The target is a helix-turn-helix domain protein.

Target sequence: MPYHFASRKELEDFIQSEVLGVAETLEILGVTYQRLSKLIESGRITPIKSFQKDKLFFRIDVEALAQELKELRKKYRPYDAE

Starting antibody Fv (chains H: and L:, each numbered sequentially; target residues carry no prefix): VH: QVQLVESGGNVVQPGRSLRLSCTASGFKSNNFGMHWVRQAPDKGLEWVAIIRYFEGKKFYADSVKGRFTISRDNSKDTLYLQMNSLRAEDTAVYYCAKRGKSESQGNNGFVWGQGTTVTVSS VL: DIQMTQSPSTLSASVGDRVTITCRASQSIEYLLAWYQQKPGKAPKLLIYKEDDLQSGVPSRFSGSGSGTEFTLTISGLQPDDFATYYCQQYAGGFTFGQGTKVEIK

Modelled complex:
Amino acid sequence: MPYHFASRKELEDFIQSEVLGVAETLEILGVTYQRLSKLIESGRITPIKSFQKDKLFFRIDVEALAQELKELRKKYRPYDAE
Amino acid sequence: QVQLVESGGNVVQPGRSLRLSCTASGFKSNNFGMHWVRQAPDKGLEWVAIIRYFEGKKFYADSVKGRFTISRDNSKDTLYLQMNSLRAEDTAVYYCAKRGKSESQGNNGFVWGQGTTVTVSS
Amino acid sequence: DIQMTQSPSTLSASVGDRVTITCRASQSIEYLLAWYQQKPGKAPKLLIYKEDDLQSGVPSRFSGSGSGTEFTLTISGLQPDDFATYYCQQYAGGFTFGQGTKVEIK
């Protein structure tokens, strides 16, 4: 399904809300940087772009992984916080 | 511009309750993790709590678990900290904060409010 | 938990001095470190993020360096406005602050 933006402002608003850096991604996933690095390495999540000091992710991909991690905790450790 | 304004700080006796508020403007607060950070008199900064924007998950520092509750009202762009069973060691300036995203909206560091003072004394 | 050890606790310096403040992390935090300046009665003010990126509006005499576990804030040519307390903060796993460094006039 293609994305359509009627203006530069609409595109900017999308980026502000739907494109996340590493710091925001760690907050959503509730993991350390080392854990995120392993998730990337294993292909569990793929950055849309990488820089020397940051990586960009789509929010939808981060939230999907967050849900997957939550469900895995329920399956094996249903009482674990986090 | 991003603004965070805390309120509700007061002088209270130990064992009492107090609710702090933080009104956010210049961003959609439900798209960001929101934090409380405190600083006791003549002490360093201590992170207190986060409410994460994914599913509203909450996480607390051990020193406040079971006594403090972070929450938000997205219709008012307002963050809350409900503080129950207050102790003398909870005396501090309480700051509301969020993670920055870009230079125009801050950065990877915290964007801070001005703080509200809570004093817990007999 | 990732612990941040900041040194020195207090530093006496004169206007024009070069001052160096150090933070050590208990484990690698890569580049996920910020520096804040705080004056009495004020909220912390962001100086540096991502280890060495200068926040807009911060004078160029402030710089950050380091990586992994050891990080340094440097003030080249200390000014009267720079007498304050400085904090590092990691955000690679949780949110931990160093205990602060008070920079005082000599």

All structures and effects described here come from computational prediction, and none is measured.

The first mutant, L:A92T in CDR-L3, is predicted to weaken binding relative to the reference, meaning the best design so far, here the starting Fv. Alanine and threonine make the same backbone-to-backbone hydrogen bond with Y33, so the larger side chain adds nothing. Nearby, L:L32 loses its packing against V22, suggesting that the branched threonine disturbs the local fit.

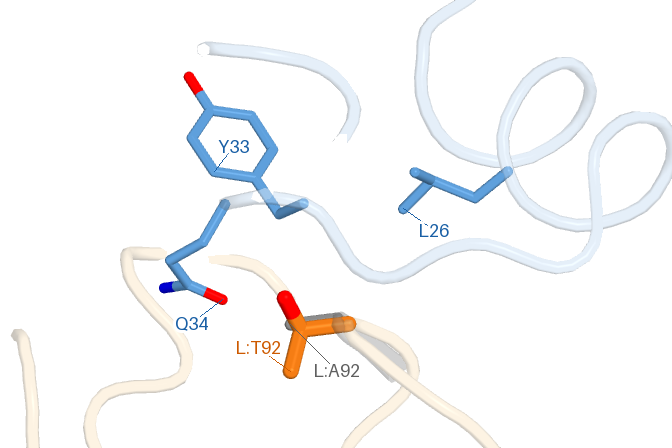
L:A92T near L26, Y33 and Q34, with the old side chain in gray, the new one in orange and target residues in blue. The close-ups each come from a single predicted structure, whose polar contacts are dashed; the text goes by what most predictions agree on, which may be fewer bonds.

Combining H:H35F in CDR-H1 with H:F54D in CDR-H2 is predicted to diminish binding sharply. In the reference, H:H35 hydrogen-bonds to E27, and H:F54 lies against I28, E63, A66 and Q67. The mutant cannot be placed reliably on the target, so its contacts are unknown. Phenylalanine cannot replace the histidine's hydrogen bond, and aspartate would bring negative charge to a partly nonpolar patch beside E63. Either could be responsible.

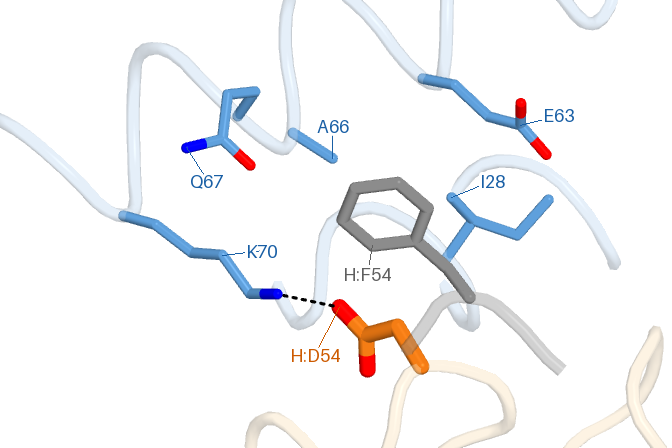
H:F54D with target residues I28, E63, A66, Q67 and K70.

L:D52L, in CDR-L2, is computed to be unfavorable. The aspartate forms a salt bridge with K53, on a target loop, whereas leucine only grazes that lysine. The backbone hydrogen bond from L:K50 to K53 also disappears, as does H:Y53 packing on R59, although H:F59 gains contact with G30. An acidic side chain seems to help hold this loop against the light chain.

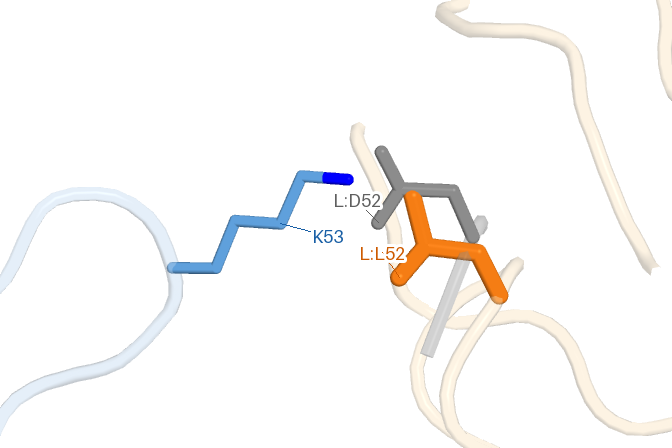
L:D52L beside target K53.

With L:Y91K in CDR-L3, predicted binding is greatly reduced. The tyrosine rests against A23, a small nonpolar residue on a target helix, and the lysine mutant has no dependable modelled pose. Replacing a broad ring with a flexible, charged chain plausibly removes packing and buries a charge that alanine cannot compensate.

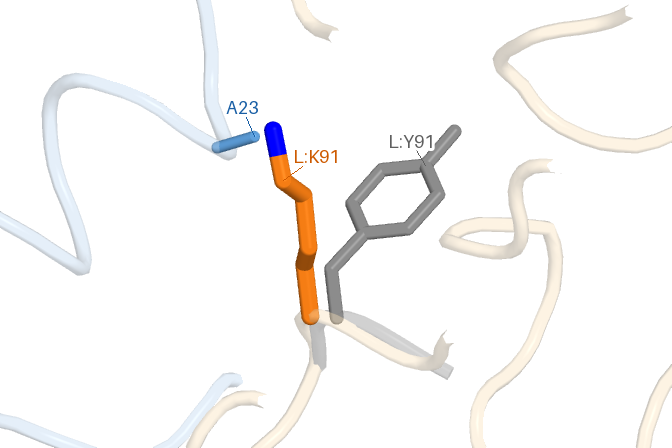
L:Y91K beside target A23.

H:G33K, in CDR-H1, is predicted to weaken binding. Glycine has little contact with E27, while lysine packs against it and forms a salt bridge, but the antibody shifts on the target. H:R52 and H:Y53 gain polar contacts with E24, and H:R52 comes close to the like-charged R59. Meanwhile H:N31 and H:Y53 lose their contacts with R59, and H:F54 leaves E63. Making room for the side chain apparently costs more than the new salt bridge returns.

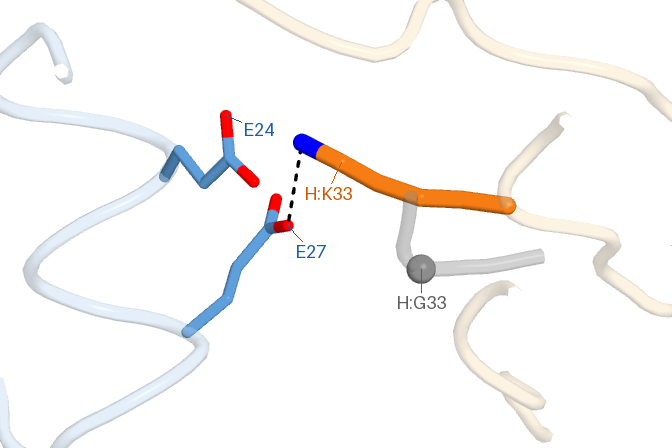
H:G33K with target residues E24 and E27.

Predicted binding is essentially unchanged by H:I50R in CDR-H2. Isoleucine packs against E27, while arginine only brushes E27 and G30 and forms no salt bridge. Elsewhere, H:K101 loses its hydrogen bond to the V19 backbone and approaches the positive R59. Placing a base near an acid does not ensure that they pair, and the starting Fv remains the reference.

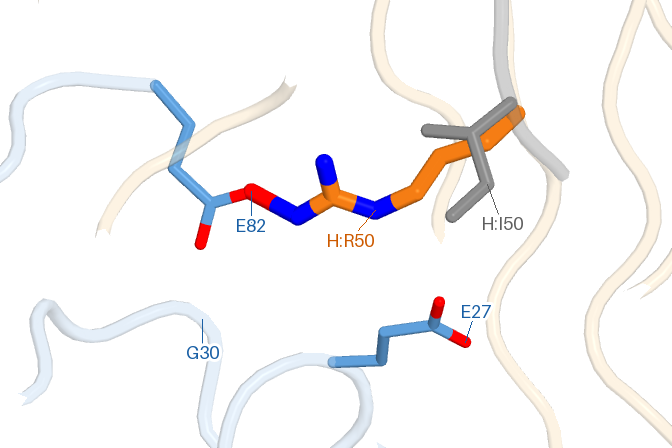
H:I50R with target residues E27, G30 and E82.

Together, H:N31R in CDR-H1 and H:K101R in CDR-H3 are predicted to strengthen binding. The asparagine makes a backbone hydrogen bond to R59; its replacement forms a salt bridge with E18 and packs against R59 despite their like charges. H:R101 preserves the lysine's salt bridge with E24 and its hydrogen bonds to the Q16 and V19 backbones, though not its packing on Q16. H:R52 gains contact with G30, while H:Y53 stops packing on R59. The added pairing with E18 is a plausible source of the gain, but neither substitution is tested alone. Both enter the reference.

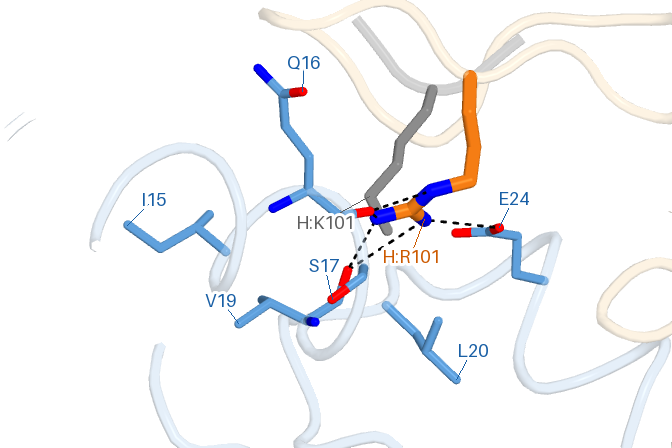
H:K101R with target residues Q16, V19 and E24 among those drawn.

H:R99D, in CDR-H3, is computed to be strongly unfavorable. The arginine lies against A23 and E24 and forms a salt bridge with E27; with aspartate, no reliable complex is obtained. The likely problem is a negative charge facing two glutamates on the same helix, compounded by a side chain too short to cover that surface.

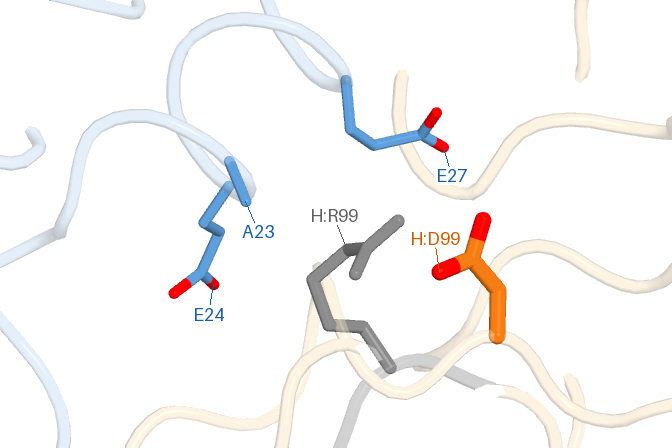
H:R99D with target residues A23, E24 and E27.

H:F54V is predicted to boost binding. In the current reference, the phenylalanine contacts E63, A66 and Q67. Valine instead packs against I28 and A66, both nonpolar. Its neighbors adjust as well: H:R52 trades contact with G30 for I28, and H:Y53 gains a hydrogen bond to R59. A compact hydrophobic side chain may let CDR-H2 settle more closely against these helices. This mutant becomes the reference.

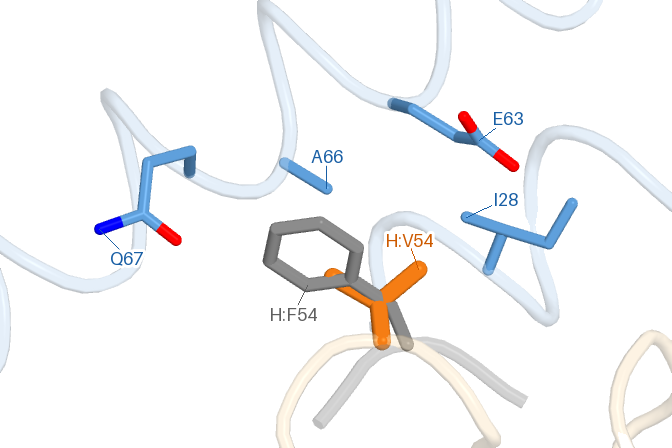
H:F54V with target residues I28, E63, A66 and Q67.

Pairing H:F32L in CDR-H1 with L:E30L in CDR-L1 reduces predicted binding. H:L32 packs against E24 and I28, where phenylalanine only skims E24, and L:L30 contacts Y33 just as glutamate does. The H:G33 backbone gains a hydrogen bond to E27, but H:H35 loses its own, H:R52 and H:Y53 both leave I28, and H:K28 approaches the like-charged K9. The new packing seems to come at the expense of established contacts, although the two substitutions cannot be judged separately.

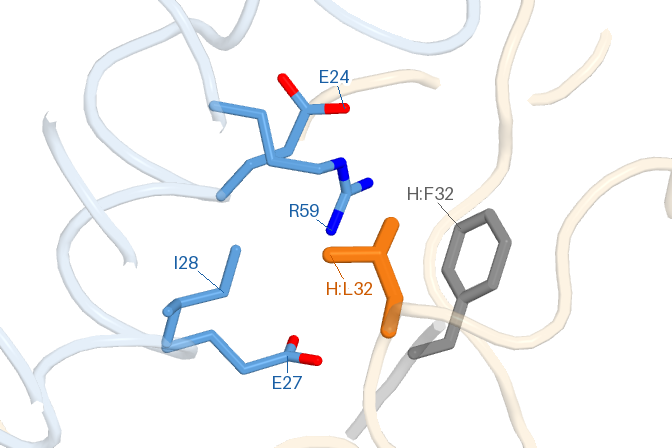
H:F32L with target residues E24, E27, I28 and R59.

H:R99L leaves predicted binding about where it is. Leucine gives up the salt bridge with E27 but packs against A23 and E27, and the H:G33 backbone picks up a hydrogen bond to that glutamate. H:R52 loses contact with I28, and H:R101 loses its bond to the V19 backbone. Alongside the aspartate result, this suggests that the position needs to cover the helix without repelling it, and that positive charge is optional. The reference keeps its arginine.

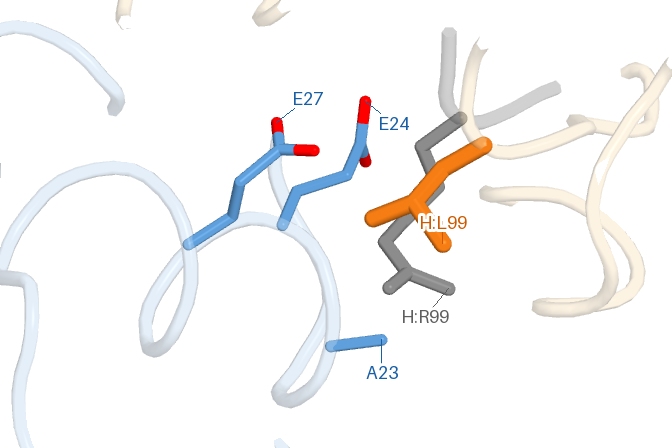
H:R99L with target residues A23, E24 and E27.

When H:R99L is combined with L:F95Y in CDR-L3, predicted binding is improved. Leucine again replaces the salt bridge with packing, now across A23, E24 and E27, and the H:G33 backbone again bonds to E27. This time the H:R52 and H:R101 contacts are not lost. Since H:R99L alone is neutral against the same reference, the gain points to L:F95Y, at least in this combination. Its own contacts do not explain why, as tyrosine, like phenylalanine, only just reaches E27. Both substitutions are carried forward.

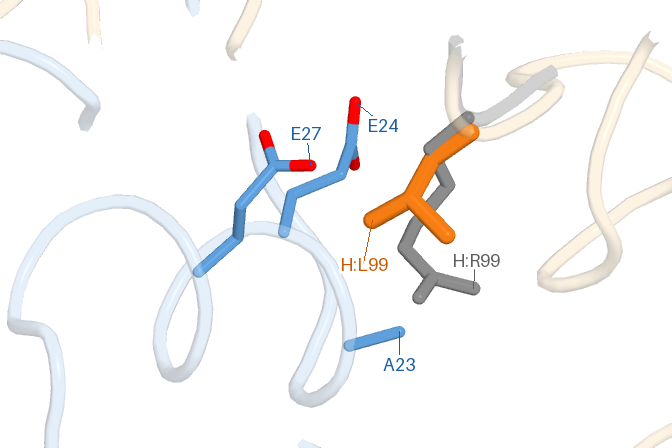
H:R99L, from the mutant that also carries L:F95Y, with target residues A23, E24 and E27.

H:G33S together with L:D53T in CDR-L2 is predicted to diminish binding. Serine touches E27 but lacks the backbone hydrogen bond that glycine now makes to it. Threonine loses the aspartate's salt bridge with K53 and finds no lasting partner. The hydrogen bonds from L:Y31 to the D54 backbone and from the L:K50 backbone to K53 go too. Polar contacts are lost at two separate sites, and either could account for the decline.

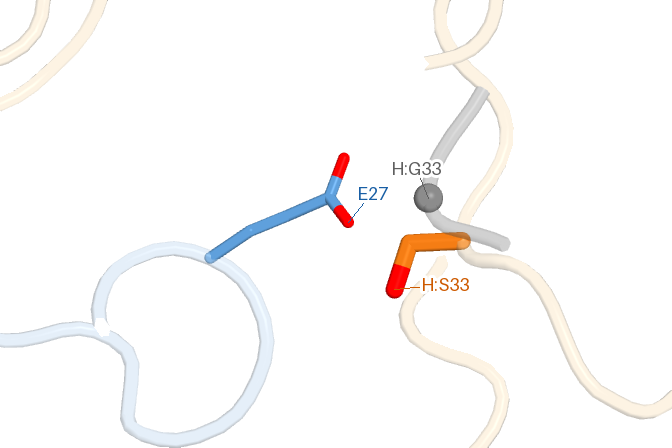
H:G33S beside target E27.

The charge reversal H:K57E, in CDR-H2, is computed to be about neutral. Lysine sits near the like-charged R73, whereas glutamate forms a salt bridge with it and packs against K70. The contacts look better and do not account for the lack of gain; possibly this edge of the interface is exposed enough for water to screen the charges. The substitution is not retained.

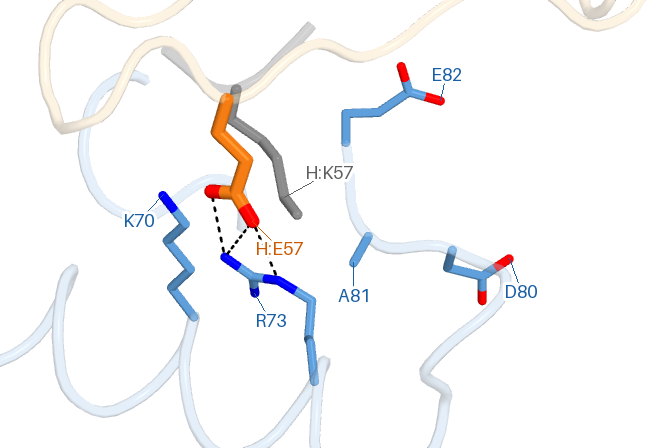
H:K57E with target residues K70, R73 and E82 among those drawn.

H:G33T is predicted to weaken binding. Like serine, threonine exchanges the backbone hydrogen bond to E27 for packing against it. L:Y95 gains a hydrogen bond to E27, but H:I50 loses contact with that residue. With no second substitution involved, this mutant suggests that even a small side chain here disturbs the arrangement around the glutamate.

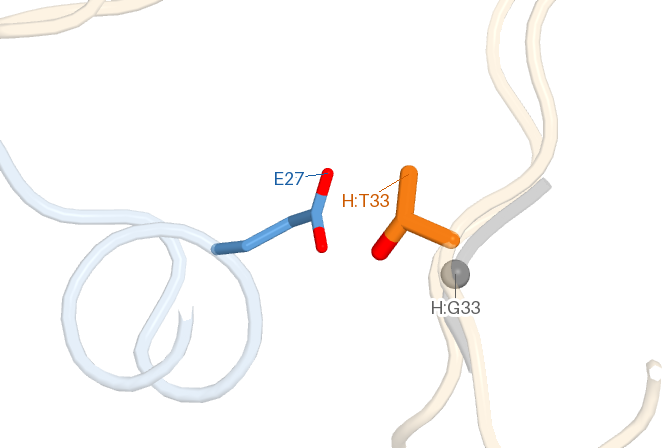
H:G33T beside target E27.

H:G33R is computed to be markedly unfavorable. Arginine packs against E27 without forming a salt bridge, and the glycine's backbone hydrogen bond is gone. The losses spread across the interface: H:R31 loses its backbone bond to R59, H:V54 leaves A66, and L:Y31 no longer bonds to the D54 backbone. Every replacement tried here fares worse than glycine, consistent with a close approach to the helix that leaves little room for a side chain.

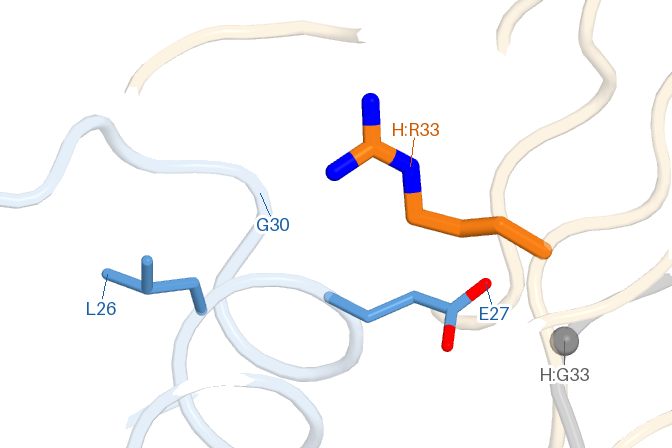
H:G33R with target residues L26, E27 and G30.

With H:Y53A in CDR-H2 and L:G93Y in CDR-L3, predicted binding is much reduced. H:Y53 packs against I28 and E63 and hydrogen-bonds to R59 and E63, none of which alanine maintains. The new L:Y93 packs against V31 and T32 and hydrogen-bonds to Y76, where glycine scarcely reaches T32. L:Y95 also gains a bond to E27, while L:Y31 loses its bond to the D54 backbone. Removing a tyrosine that bridges target helices is a plausible cause, but a cost from replacing the glycine cannot be excluded.

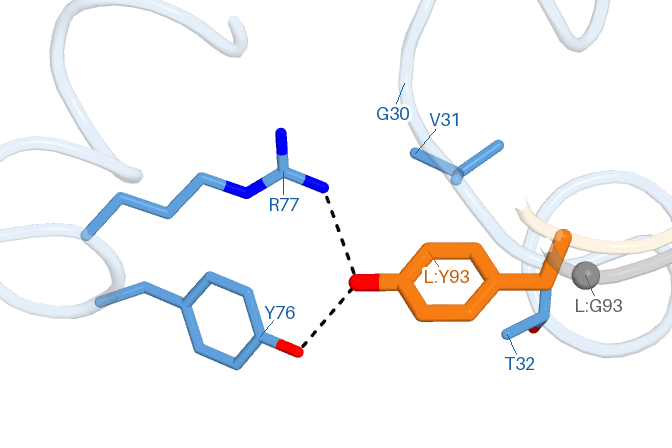
L:G93Y with target residues V31, T32 and Y76 among those drawn.

L:D52E leaves predicted binding effectively unchanged. Glutamate keeps the salt bridge with K53 and adds packing against it, but the neighboring L:D53 loses its own bridge to that lysine. Taken with the leucine mutant, this suggests that charge matters more here than side-chain length. The reference keeps aspartate.

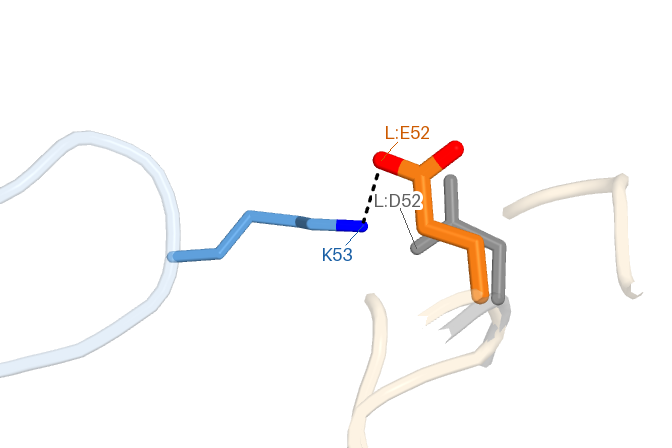
L:D52E beside target K53.

The best design overall carries H:N31R, H:F54V, H:R99L, H:K101R and L:F95Y. It is predicted to bind much more strongly than the starting Fv, with a confidently modelled interface.

Final sequence: VH: QVQLVESGGNVVQPGRSLRLSCTASGFKSNRFGMHWVRQAPDKGLEWVAIIRYVEGKKFYADSVKGRFTISRDNSKDTLYLQMNSLRAEDTAVYYCAKLGRSESQGNNGFVWGQGTTVTVSS VL: DIQMTQSPSTLSASVGDRVTITCRASQSIEYLLAWYQQKPGKAPKLLIYKEDDLQSGVPSRFSGSGSGTEFTLTISGLQPDDFATYYCQQYAGGYTFGQGTKVEIK

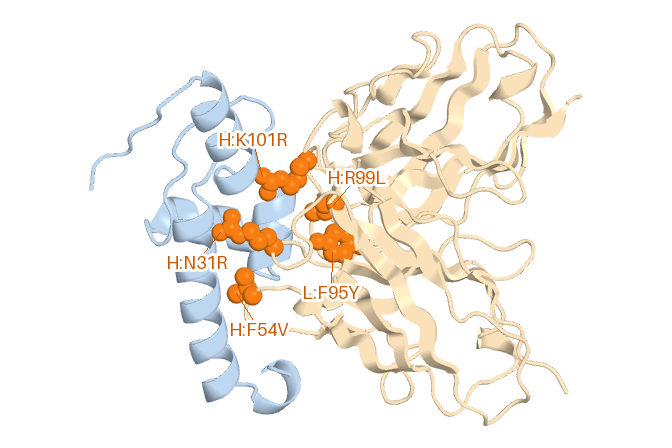
The whole final complex, with the target in pale blue, the binder in pale orange and side chains that differ from the start as orange spheres.

The predictions favor a binder that fits closely around the helix bearing A23, E24, E27 and I28. E27 takes hydrogen bonds from H:H35 and the backbone of H:G33, a position best left as glycine. A23 is covered by L:Y91 and H:99, where leucine or arginine serves; the preferred combination is H:L99 with L:Y95. Arginines at H:31 and H:101, supported as a pair, meet the acidic E18 and E24. Beside them, the models favor a compact hydrophobic residue at H:54 for I28 and A66, and support keeping H:Y53 to reach R59 and E63. On the light chain, they favor an acid at L:52 for K53, probably another at L:53, and alanine over threonine at L:92, whose backbone bonds to Y33.

The substitutions to avoid, by these predictions, are an acid at H:99, lysine at L:91, a side chain at H:33 and loss of the charge at L:52. Extra salt bridges are no guarantee of progress: the one to R73 brings no computed gain, and the one from H:K33 to E27 comes with a shifted pose and weaker predicted binding.